The target is an Hpt domain-containing protein from Ruficoccus: MSDQLIAQESALFSLSPELELLDQEQIDLLTEASESDPAFMREIVDTFRGESGSKLEQIATSAAAHDPSALRPGIHFIAGSAANTGLLRLSELCRRIEEQIDGGVFTAYDAVPALVRFEHDRALEAIERKIG

The starting binder is a nanobody, numbered sequentially along its chain: QVQLQESGGGLVQAGGSLRLSCAASGSRFILYSMGWYRQAPGKEREQVAGITILGKTNYADSVKGRFTISRDNDTVYLQMNSLKPEDTAVYYCAATLFGGFDEDDENFYWGQGTQVTVSS

A model of the two together, with the target as the first chain:
């Protein structure tokens, strides 16, 4: 996906180019909550990867069908789970997509799968560097 | 398979107390947010209380100050004090991966429910 195309599609959802990839405060809370074992944070990231990968396939199919009722559950899952995992930019993208779907007249279907996958993949790359 | 089993329901007089428990099996529930919902006859199911993987709690306005949610690794509790006849409902335990409490979430798991009846 070219830089120009990413910027154009991000703008459809009012996603600031300057928004950070990671929510360090949330990551710090999760790390602290694991108490004495970093395995907790690893489990969160690994579970997110598995579950979100399944949702990306659902999102692609639903967006191709232009079916907002089928699209929303996958977007909603990633919005919430990304936020809880500390993946700030991905969560905000999905929340804004969800808001447009809920607004009743959604037409940006073609932009959703590629943009969500792009942000998902770089979010995972960023968190893996942070905890690995 | 995620499975949730409620217990602790029953008949109680107004002003009394009950403690509901929900045992979870089939998954590592430290990764799940847990909650209690209720449904009275002829009404929609409503959230009563929730607790996140980080232990943050939330409550419906109608139960604040009277109900307390808490959790162990695989068990969630609802302490219900100062019970009123309007608290009469079937109470459901619910769990969702990563703390979504939206009933439309396909990862949302439900128990079978336990009846709470508050007599006047």
């Amino acid at each position: 996906m070219s830089d120009q195309l990413i910027a154009q599609e991000s703008a459809l959802f009012s996603l600031s180019p300057e928004l950070e990839l990671l929510d360090q405060e949330q990551i710090d809370l999760l790390t602290e909550a694991s108490e004495s074992d970093p395995a907790f944070m690893r489990e969160i990231v690994d579970t997110f990867r598995g579950e979100s990968g399944s949702k990306l396939e659902q999102i692609a199919t639903s967006a191709a069908a232009h079916d907002p009722s089928a699209l929303r559950p996958g977007i909603h899952f990633i919005a919430g789970s990304a936020a809880n995992t500390g993946l700030l930019r991905l969560s905000e993208l999905c929340r804004r997509i969800e808001e447009q779907i809920d607004g009743g007249v959604f037409t940006a279907y073609d932009a959703v799968p590629a943009l969500v996958r792009f942000e998902h993949d770089r979010a995972l790359e960023a968190i893996e560097r942070k905890i690995g | 398979q995620v499975q949730l089993q409620e217990s602790g329901g029953g008949l109680v007089q107004a002003g009394g107390s009950l403690r509901l428990s929900c045992a979870a099996s089939g998954s590592r529930f430290i990764l799940y947010s847990m909650g209690w919902y209720r449904q009275a006859p002829g009404k929609e199911r409503e959230q009563v209380a929730g607790i996140t993987i980080l232990g943050k709690t939330n409550y419906a306005d109608s139960v604040k100050g009277r109900f307390t949610i808490s959790r162990d690794n695989d068990t969630v509790y609802l302490q219900m004090n100062s019970l009123k006849p309007e608290d009469t409902a079937v109470y459901y335990c619910a769990a969702t991966l990563f703390g979504g409490f939206d009933e439309d979430d396909e990862n949302f798991y439900w128990g079978q429910g336990t009846q709470v009846t508050v007599s006047s």

All structures and effects on binding described here come from computation, not from experiment.

The first trial changes the binder from L to H at position 97 and from N to Y at position 107, both in CDR3. L97 rests against the target's T47 and E51, while N107 only grazes its E51, K55 and F77. Next to the parent sequence, meaning the best design so far, this variant is predicted to bind about equally well, and neither mutation is kept.

The nanobody does shift on the target. H97 lies against target F77 and G80 and makes a backbone hydrogen bond to N84, while Y107 hydrogen bonds to target R72 and leans on R72 and H76. Binder I30, L31 and F98 find new partners, but F98 leaves the target's T47, F48 and S81. The gains and losses may simply cancel.

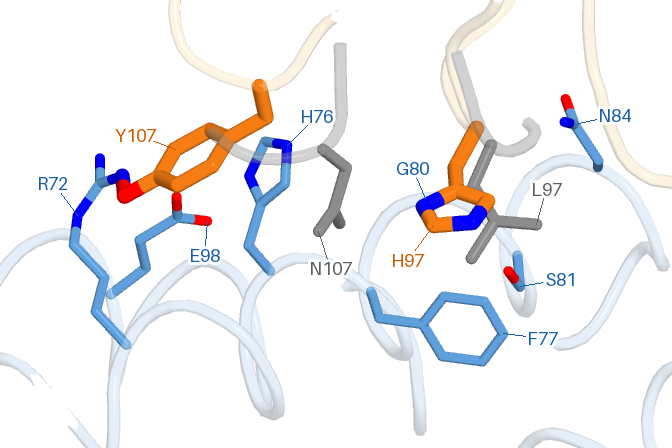
L to H at position 97 and N to Y at position 107 near target R72, H76, F77 and N84, with the old binder laid onto the new pose, old side chains in gray, new ones in orange and target residues in blue. Throughout, dashed lines are the polar contacts of just the one model drawn; some don't hold up in repeat predictions, and the text doesn't count them.

The next trial pairs I to Y at position 30, in CDR1, with D to Y at position 105, in CDR3. I30 sits against target F40, and D105 brushes target H76 and F77. The pair weakens predicted binding and is dropped. No reliable model of the complex emerges, so the new contacts are unknown. Either bulky ring could be hard to accommodate, but their effects cannot be separated.

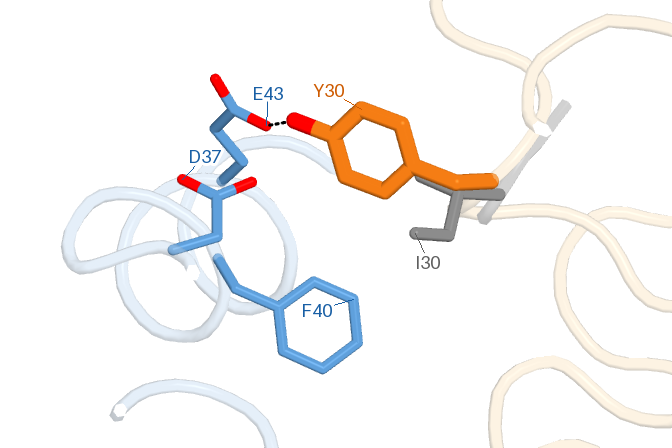
I to Y at position 30, with target D37, F40 and E43.

In CDR2, the binder goes from L to K at position 54, where the leucine nestles against L29 and L30 on a target helix. Predicted affinity falls, so the leucine stays. The variant cannot be placed with confidence, but a likely explanation is that a charged amine is a poor partner for two leucines, which offer nothing to replace the water it would shed.

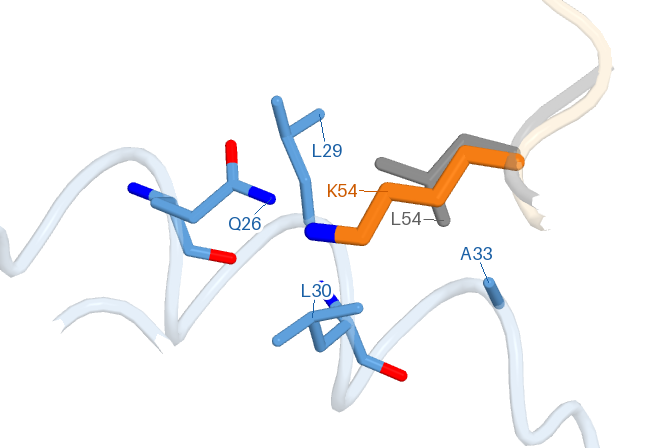
L to K at position 54, laid onto the parent's pose beside target Q26, L29, L30 and A33.

Another trial at the same site, L to H at position 54, again replaces the leucine touching target L29 and L30. It renders the binder less sticky in the prediction and is set aside, also without a dependable pose. Histidine is mostly neutral, so charge alone probably does not explain both results. The simpler reading is that this patch prefers a nonpolar side chain to a polar one.

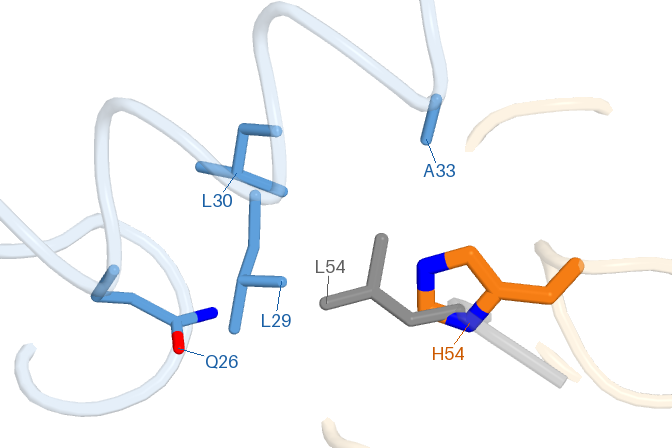
L to H at position 54, with target Q26, L29, L30 and A33.

Back in CDR1, L to K at position 31 replaces a leucine that lies against target I44 and T47. This makes predicted binding about the same, and the parent sequence stands. K31 still touches T47 and forms a salt bridge with target E43, but it gives up I44, and binder D102 loses its salt bridge to target R72. Lysine plausibly gets by here because its hydrocarbon stem can do some of leucine's packing while its tip reaches an acid.

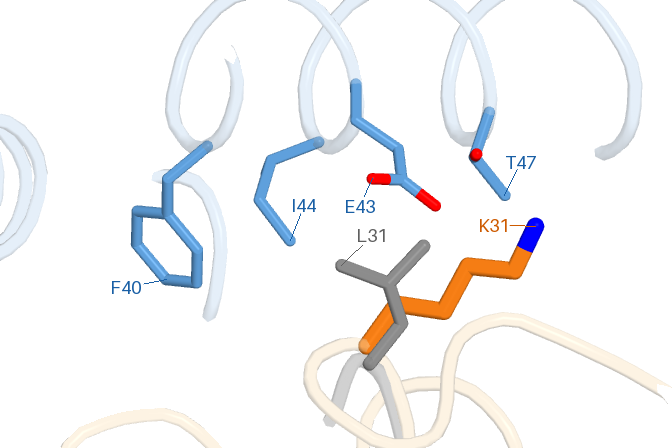
L to K at position 31, with target F40, E43, I44 and T47.

The following trial is L to K at position 97, the CDR3 leucine that contacts target T47 and E51. Compared with the parent sequence, the variant is expected to bind worse, and it is not kept. A salt bridge to E51 looks possible on paper, but there is no trustworthy pose to show one. Leucine's compact, branched shape may be worth more here than a complementary charge.

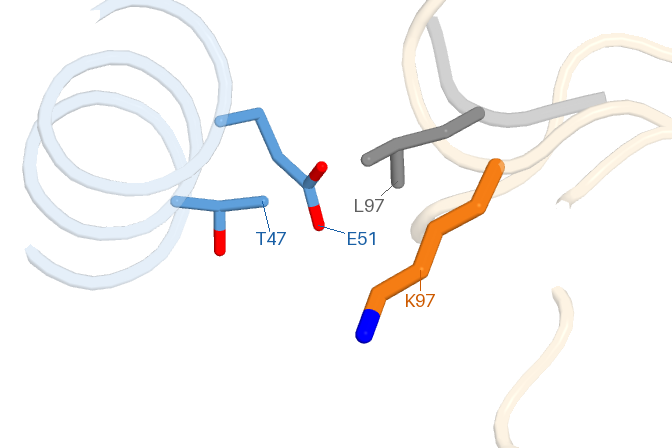
L to K at position 97, with target T47 and E51.

L to K at position 97 then comes together with D to Q at position 102. In the parent sequence, L97 touches target T47 and E51, while D102, also in CDR3, pairs with target R72 and rests on H76. The combination weakens predicted binding and is discarded, with its placement on the target uncertain. Since the lysine is unfavorable alone, the most we can say of the glutamine is that it does not rescue it.

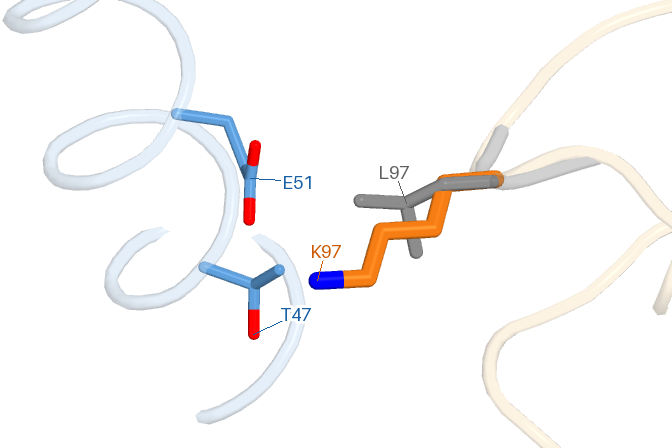
L to K at position 97, with the variant laid onto the parent's pose near target T47 and E51.

The binder is next modified in CDR3 by F to M at position 98 and E to G at position 106. F98 fits among target I44, T47, F48 and S81, with a backbone hydrogen bond to N84, and E106 forms a salt bridge with target K55. Computed affinity falls, and both mutations are dropped. With no reliable pose, the cause is a guess: flexible methionine may fill the site less snugly, or glycine may loosen the loop as well as removing a charge.

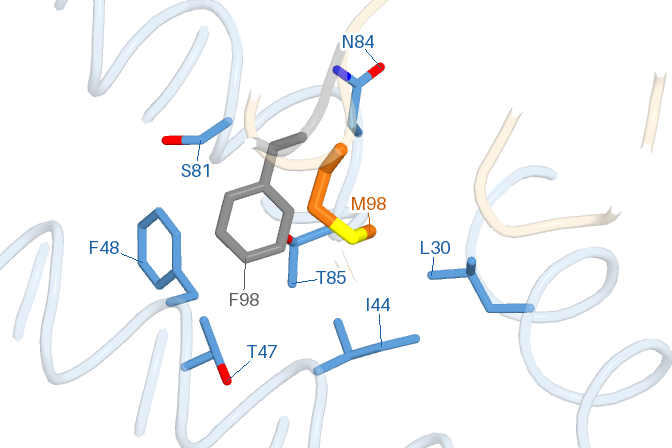
F to M at position 98, with target I44, T47, F48, S81 and N84.

Another pairing is L to H at position 97 with D to S at position 102. It replaces the leucine on target T47 and E51 and the aspartate on target R72 and H76. The binder comes out less sticky in the prediction, so the parent sequence is retained. No convincing pose is available to explain why. H97 is tolerated alongside Y107 in the first trial, so the tyrosine may compensate there, or the serine may carry a cost here.

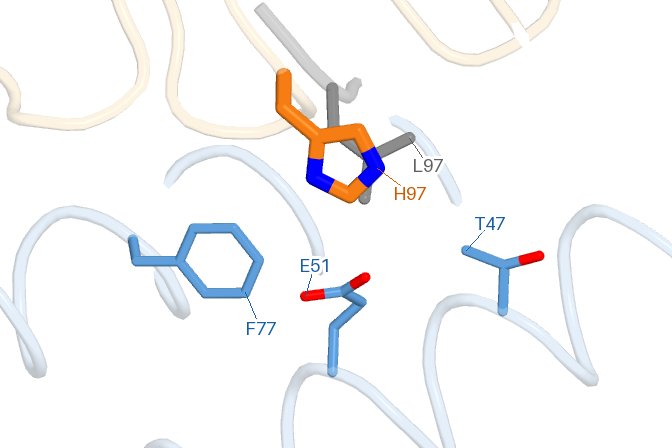
L to H at position 97, with target T47, E51 and F77.

E to D at position 106 shortens the binder acid that pairs with target K55 by one carbon. This makes little difference to predicted binding and is not carried forward. D106 has no lasting contact with the target, presumably because it cannot reach, and the salt bridge from binder D102 to target R72 also disappears. Neither bridge seems essential, which would fit the modest net value of many charge pairs exposed to water.

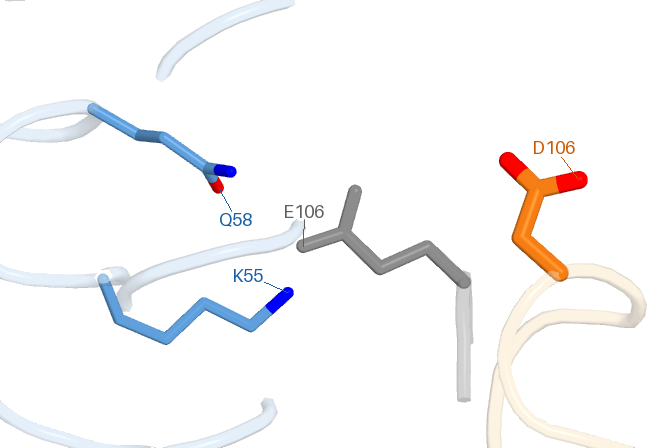
E to D at position 106, with target K55 and Q58.

Now take L to D at position 31 with I to L at position 53. L31 contacts target I44 and T47, and I53, in CDR2, lightly touches target L30 and I44. Next to the parent sequence, this variant is predicted to bind far worse, and it is rejected. It has no dependable pose, but I suspect the aspartate. Unlike the lysine tolerated here, it has little hydrocarbon to pack with and would bring a negative charge near target E43. The mutation at position 53 may contribute too.

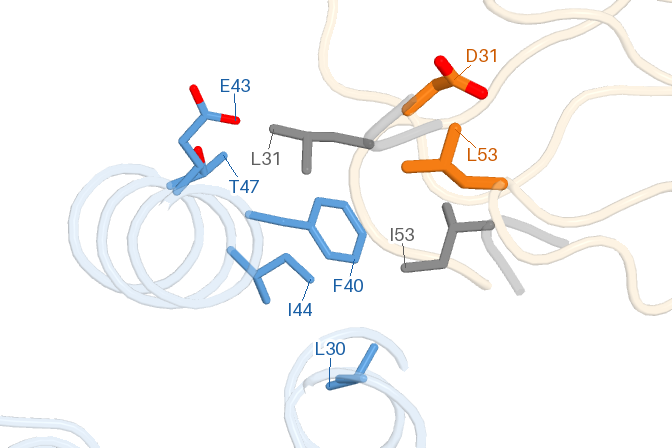
L to D at position 31 and I to L at position 53, laid onto the parent's pose near target L30, E43, I44 and T47.

The next trial combines I to R at position 30 with G to D at position 100. I30 leans on target F40, while G100, in CDR3, has no consistent partner. Together they strengthen predicted binding, and both enter the parent sequence.

R30 keeps the contact with F40 and adds a salt bridge to D37 in a target loop, whereas D100 makes no lasting contact. Elsewhere, binder L31 gains target E43, binder E106 meets target P73, and binder D104 takes over from D102 in pairing with target R72. Arginine seems well suited because it can lie along an aromatic ring and still reach an acid. D100 could be helping by rearranging CDR3, though, so the credit belongs to the pair.

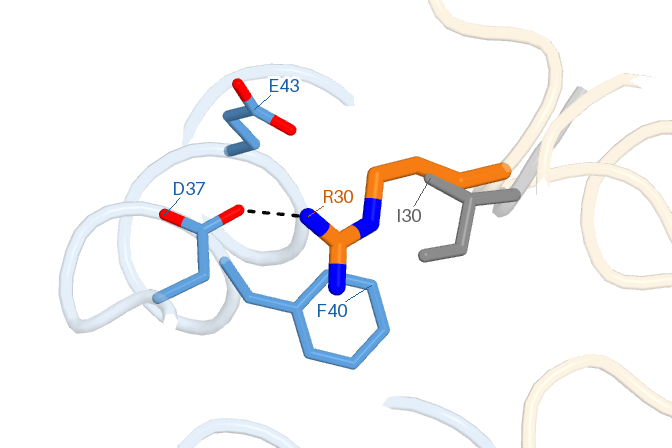
I to R at position 30, with target D37, F40 and E43.

On this background come I to V at position 53 and D to L at position 105. I53 just reaches target I44, and D105 skims target H76. Predicted affinity falls, so neither is kept. V53 now rests on target F40, L105 finds no stable partner, and binder E106 loses target P73. Leaving a greasy residue unpaired where an acid used to be may disturb CDR3, but the smaller valine could equally be responsible.

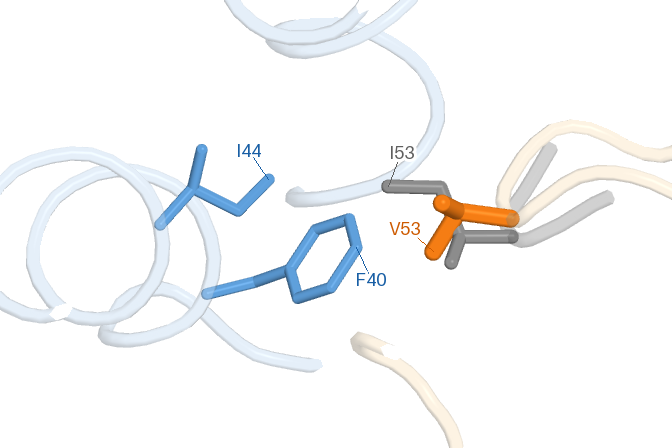
I to V at position 53, with target F40 and I44.

S to N at position 33 alters a CDR1 residue with no regular contact on the target. The modelled binder is about as sticky as before, and serine stays. N33 only brushes target N84. Binder I53, D100 and N107 gain contacts with target I44, H76 and E51 respectively, while binder D104 and E106 lose theirs with R72 and P73. This looks like an even trade among secondary contacts.

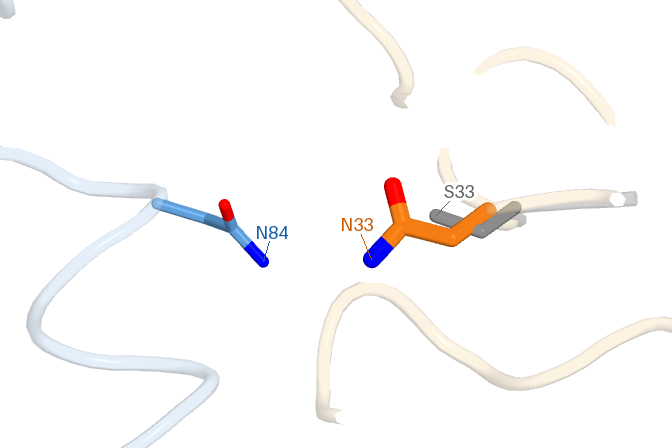
S to N at position 33, with target N84.

F to L at position 98 replaces the ring seated among target I44, T47, F48 and S81, on the residue whose backbone hydrogen bonds to target N84. The mutation makes predicted binding stronger and joins the parent sequence. L98 keeps the same partners and the hydrogen bond, so the contacts alone do not explain the gain. Perhaps a smaller, branched side chain settles between the target helices more comfortably than a rigid ring.

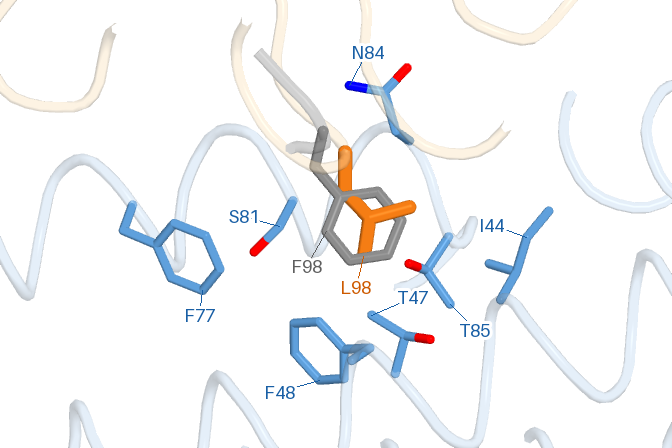
F to L at position 98, with target I44, T47, F48, S81 and N84.

Next door, L to Y at position 97 replaces the leucine lying on target T47 and E51. Against the parent sequence, the variant is predicted to bind far worse, so L97 remains.

Y97 actually touches more of the target, contacting T47, F48, E51, F77 and S81 and hydrogen bonding to the backbone of I44 and F48. Binder N107 also gains target F77, but L98 loses target F48. The tyrosine may be intruding on its neighbor's site and burying a polar hydroxyl at a cost. A longer list of contacts need not mean a better fit.

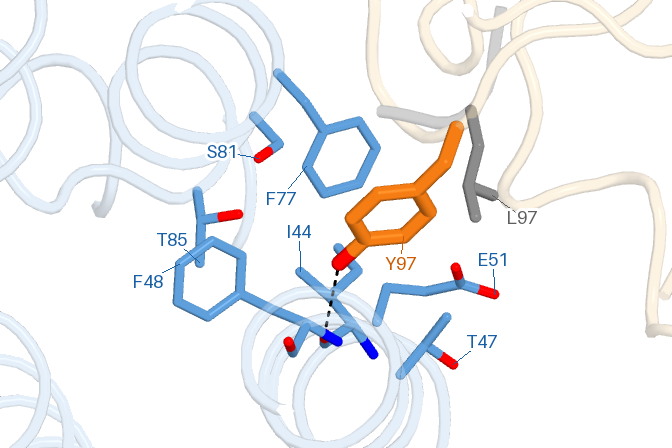
L to Y at position 97, with target I44, T47, F48, E51, F77 and S81.

With D to V at position 102, the binder swaps an aspartate that has no persistent target contact in the current parent sequence. Predicted affinity holds about steady, and the mutation is not adopted. V102 is just as unengaged. Binder D105 settles on target H76, binder D104 loses its bridge to target R72, and binder E103 comes near the like-charged target E98. These shifts apparently add up to little.

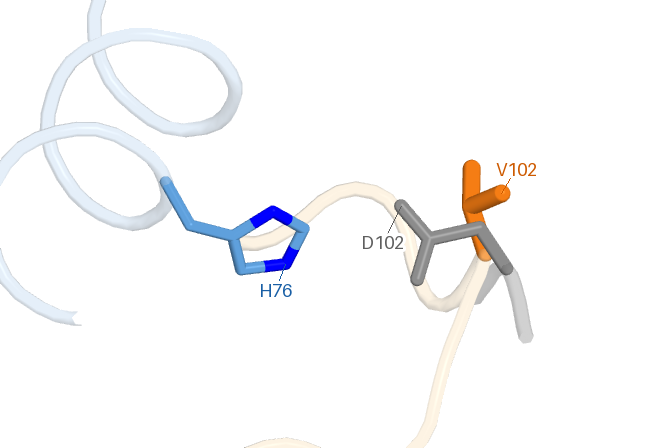
D to V at position 102, with target H76.

T to D at position 52 changes a CDR2 residue that has no sustained contact with the target. It renders the binder stickier in the prediction and is carried forward. D52 has no such contact either, so direct interactions do not account for the result. An effect on the shape of CDR2 or on the binder's charge distribution is possible, but speculative.

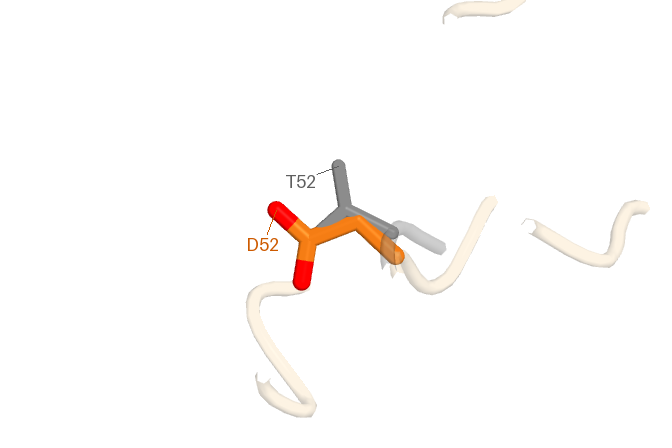
T to D at position 52, with no target residue close enough to be drawn.

The best design overall therefore carries I to R at position 30, T to D at position 52, F to L at position 98 and G to D at position 100. It is predicted to bind far better than the starting nanobody, with moderate confidence in the modelled interface.

Its sequence is: QVQLQESGGGLVQAGGSLRLSCAASGSRFRLYSMGWYRQAPGKEREQVAGIDILGKTNYADSVKGRFTISRDNDTVYLQMNSLKPEDTAVYYCAATLLGDFDEDDENFYWGQGTQVTVSS

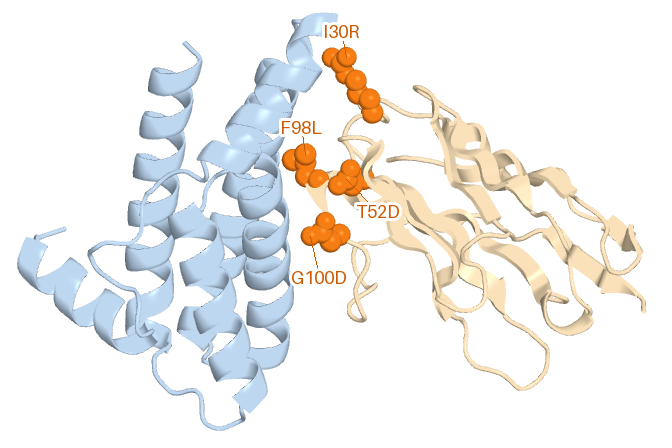
The whole final complex, with the target in pale blue, the binder in pale orange and the side chains that differ from the start as orange spheres.

For this target, the predictions favor medium-sized nonpolar side chains against the helices. Binder L98 sits among target I44, F48 and S81 with its backbone bonded to N84, and L97 lies on target T47 and E51. Binder L31 covers target F40, E43, I44 and T47, and L54 meets target L29 and L30.

Around those leucines, the favored design matches the target's charges. In the final model, binder R30 rests on target F40 and pairs with D37 and E43, binder R28 pairs with target E51, and binder D104 pairs with target R72. Binder D102 hydrogen bonds to target H76 and E106 touches target P73, although the contacts of these CDR3 acids come and go and look individually dispensable. The predictions also favor aspartate at position 52 and, at least alongside R30, at position 100, despite their lack of steady contacts.

They argue against lysine or histidine at position 54, lysine or tyrosine at position 97, and probably a short acid at position 31. At position 98 they prefer leucine to phenylalanine, which suggests that fit matters more than bulk at the center of this interface.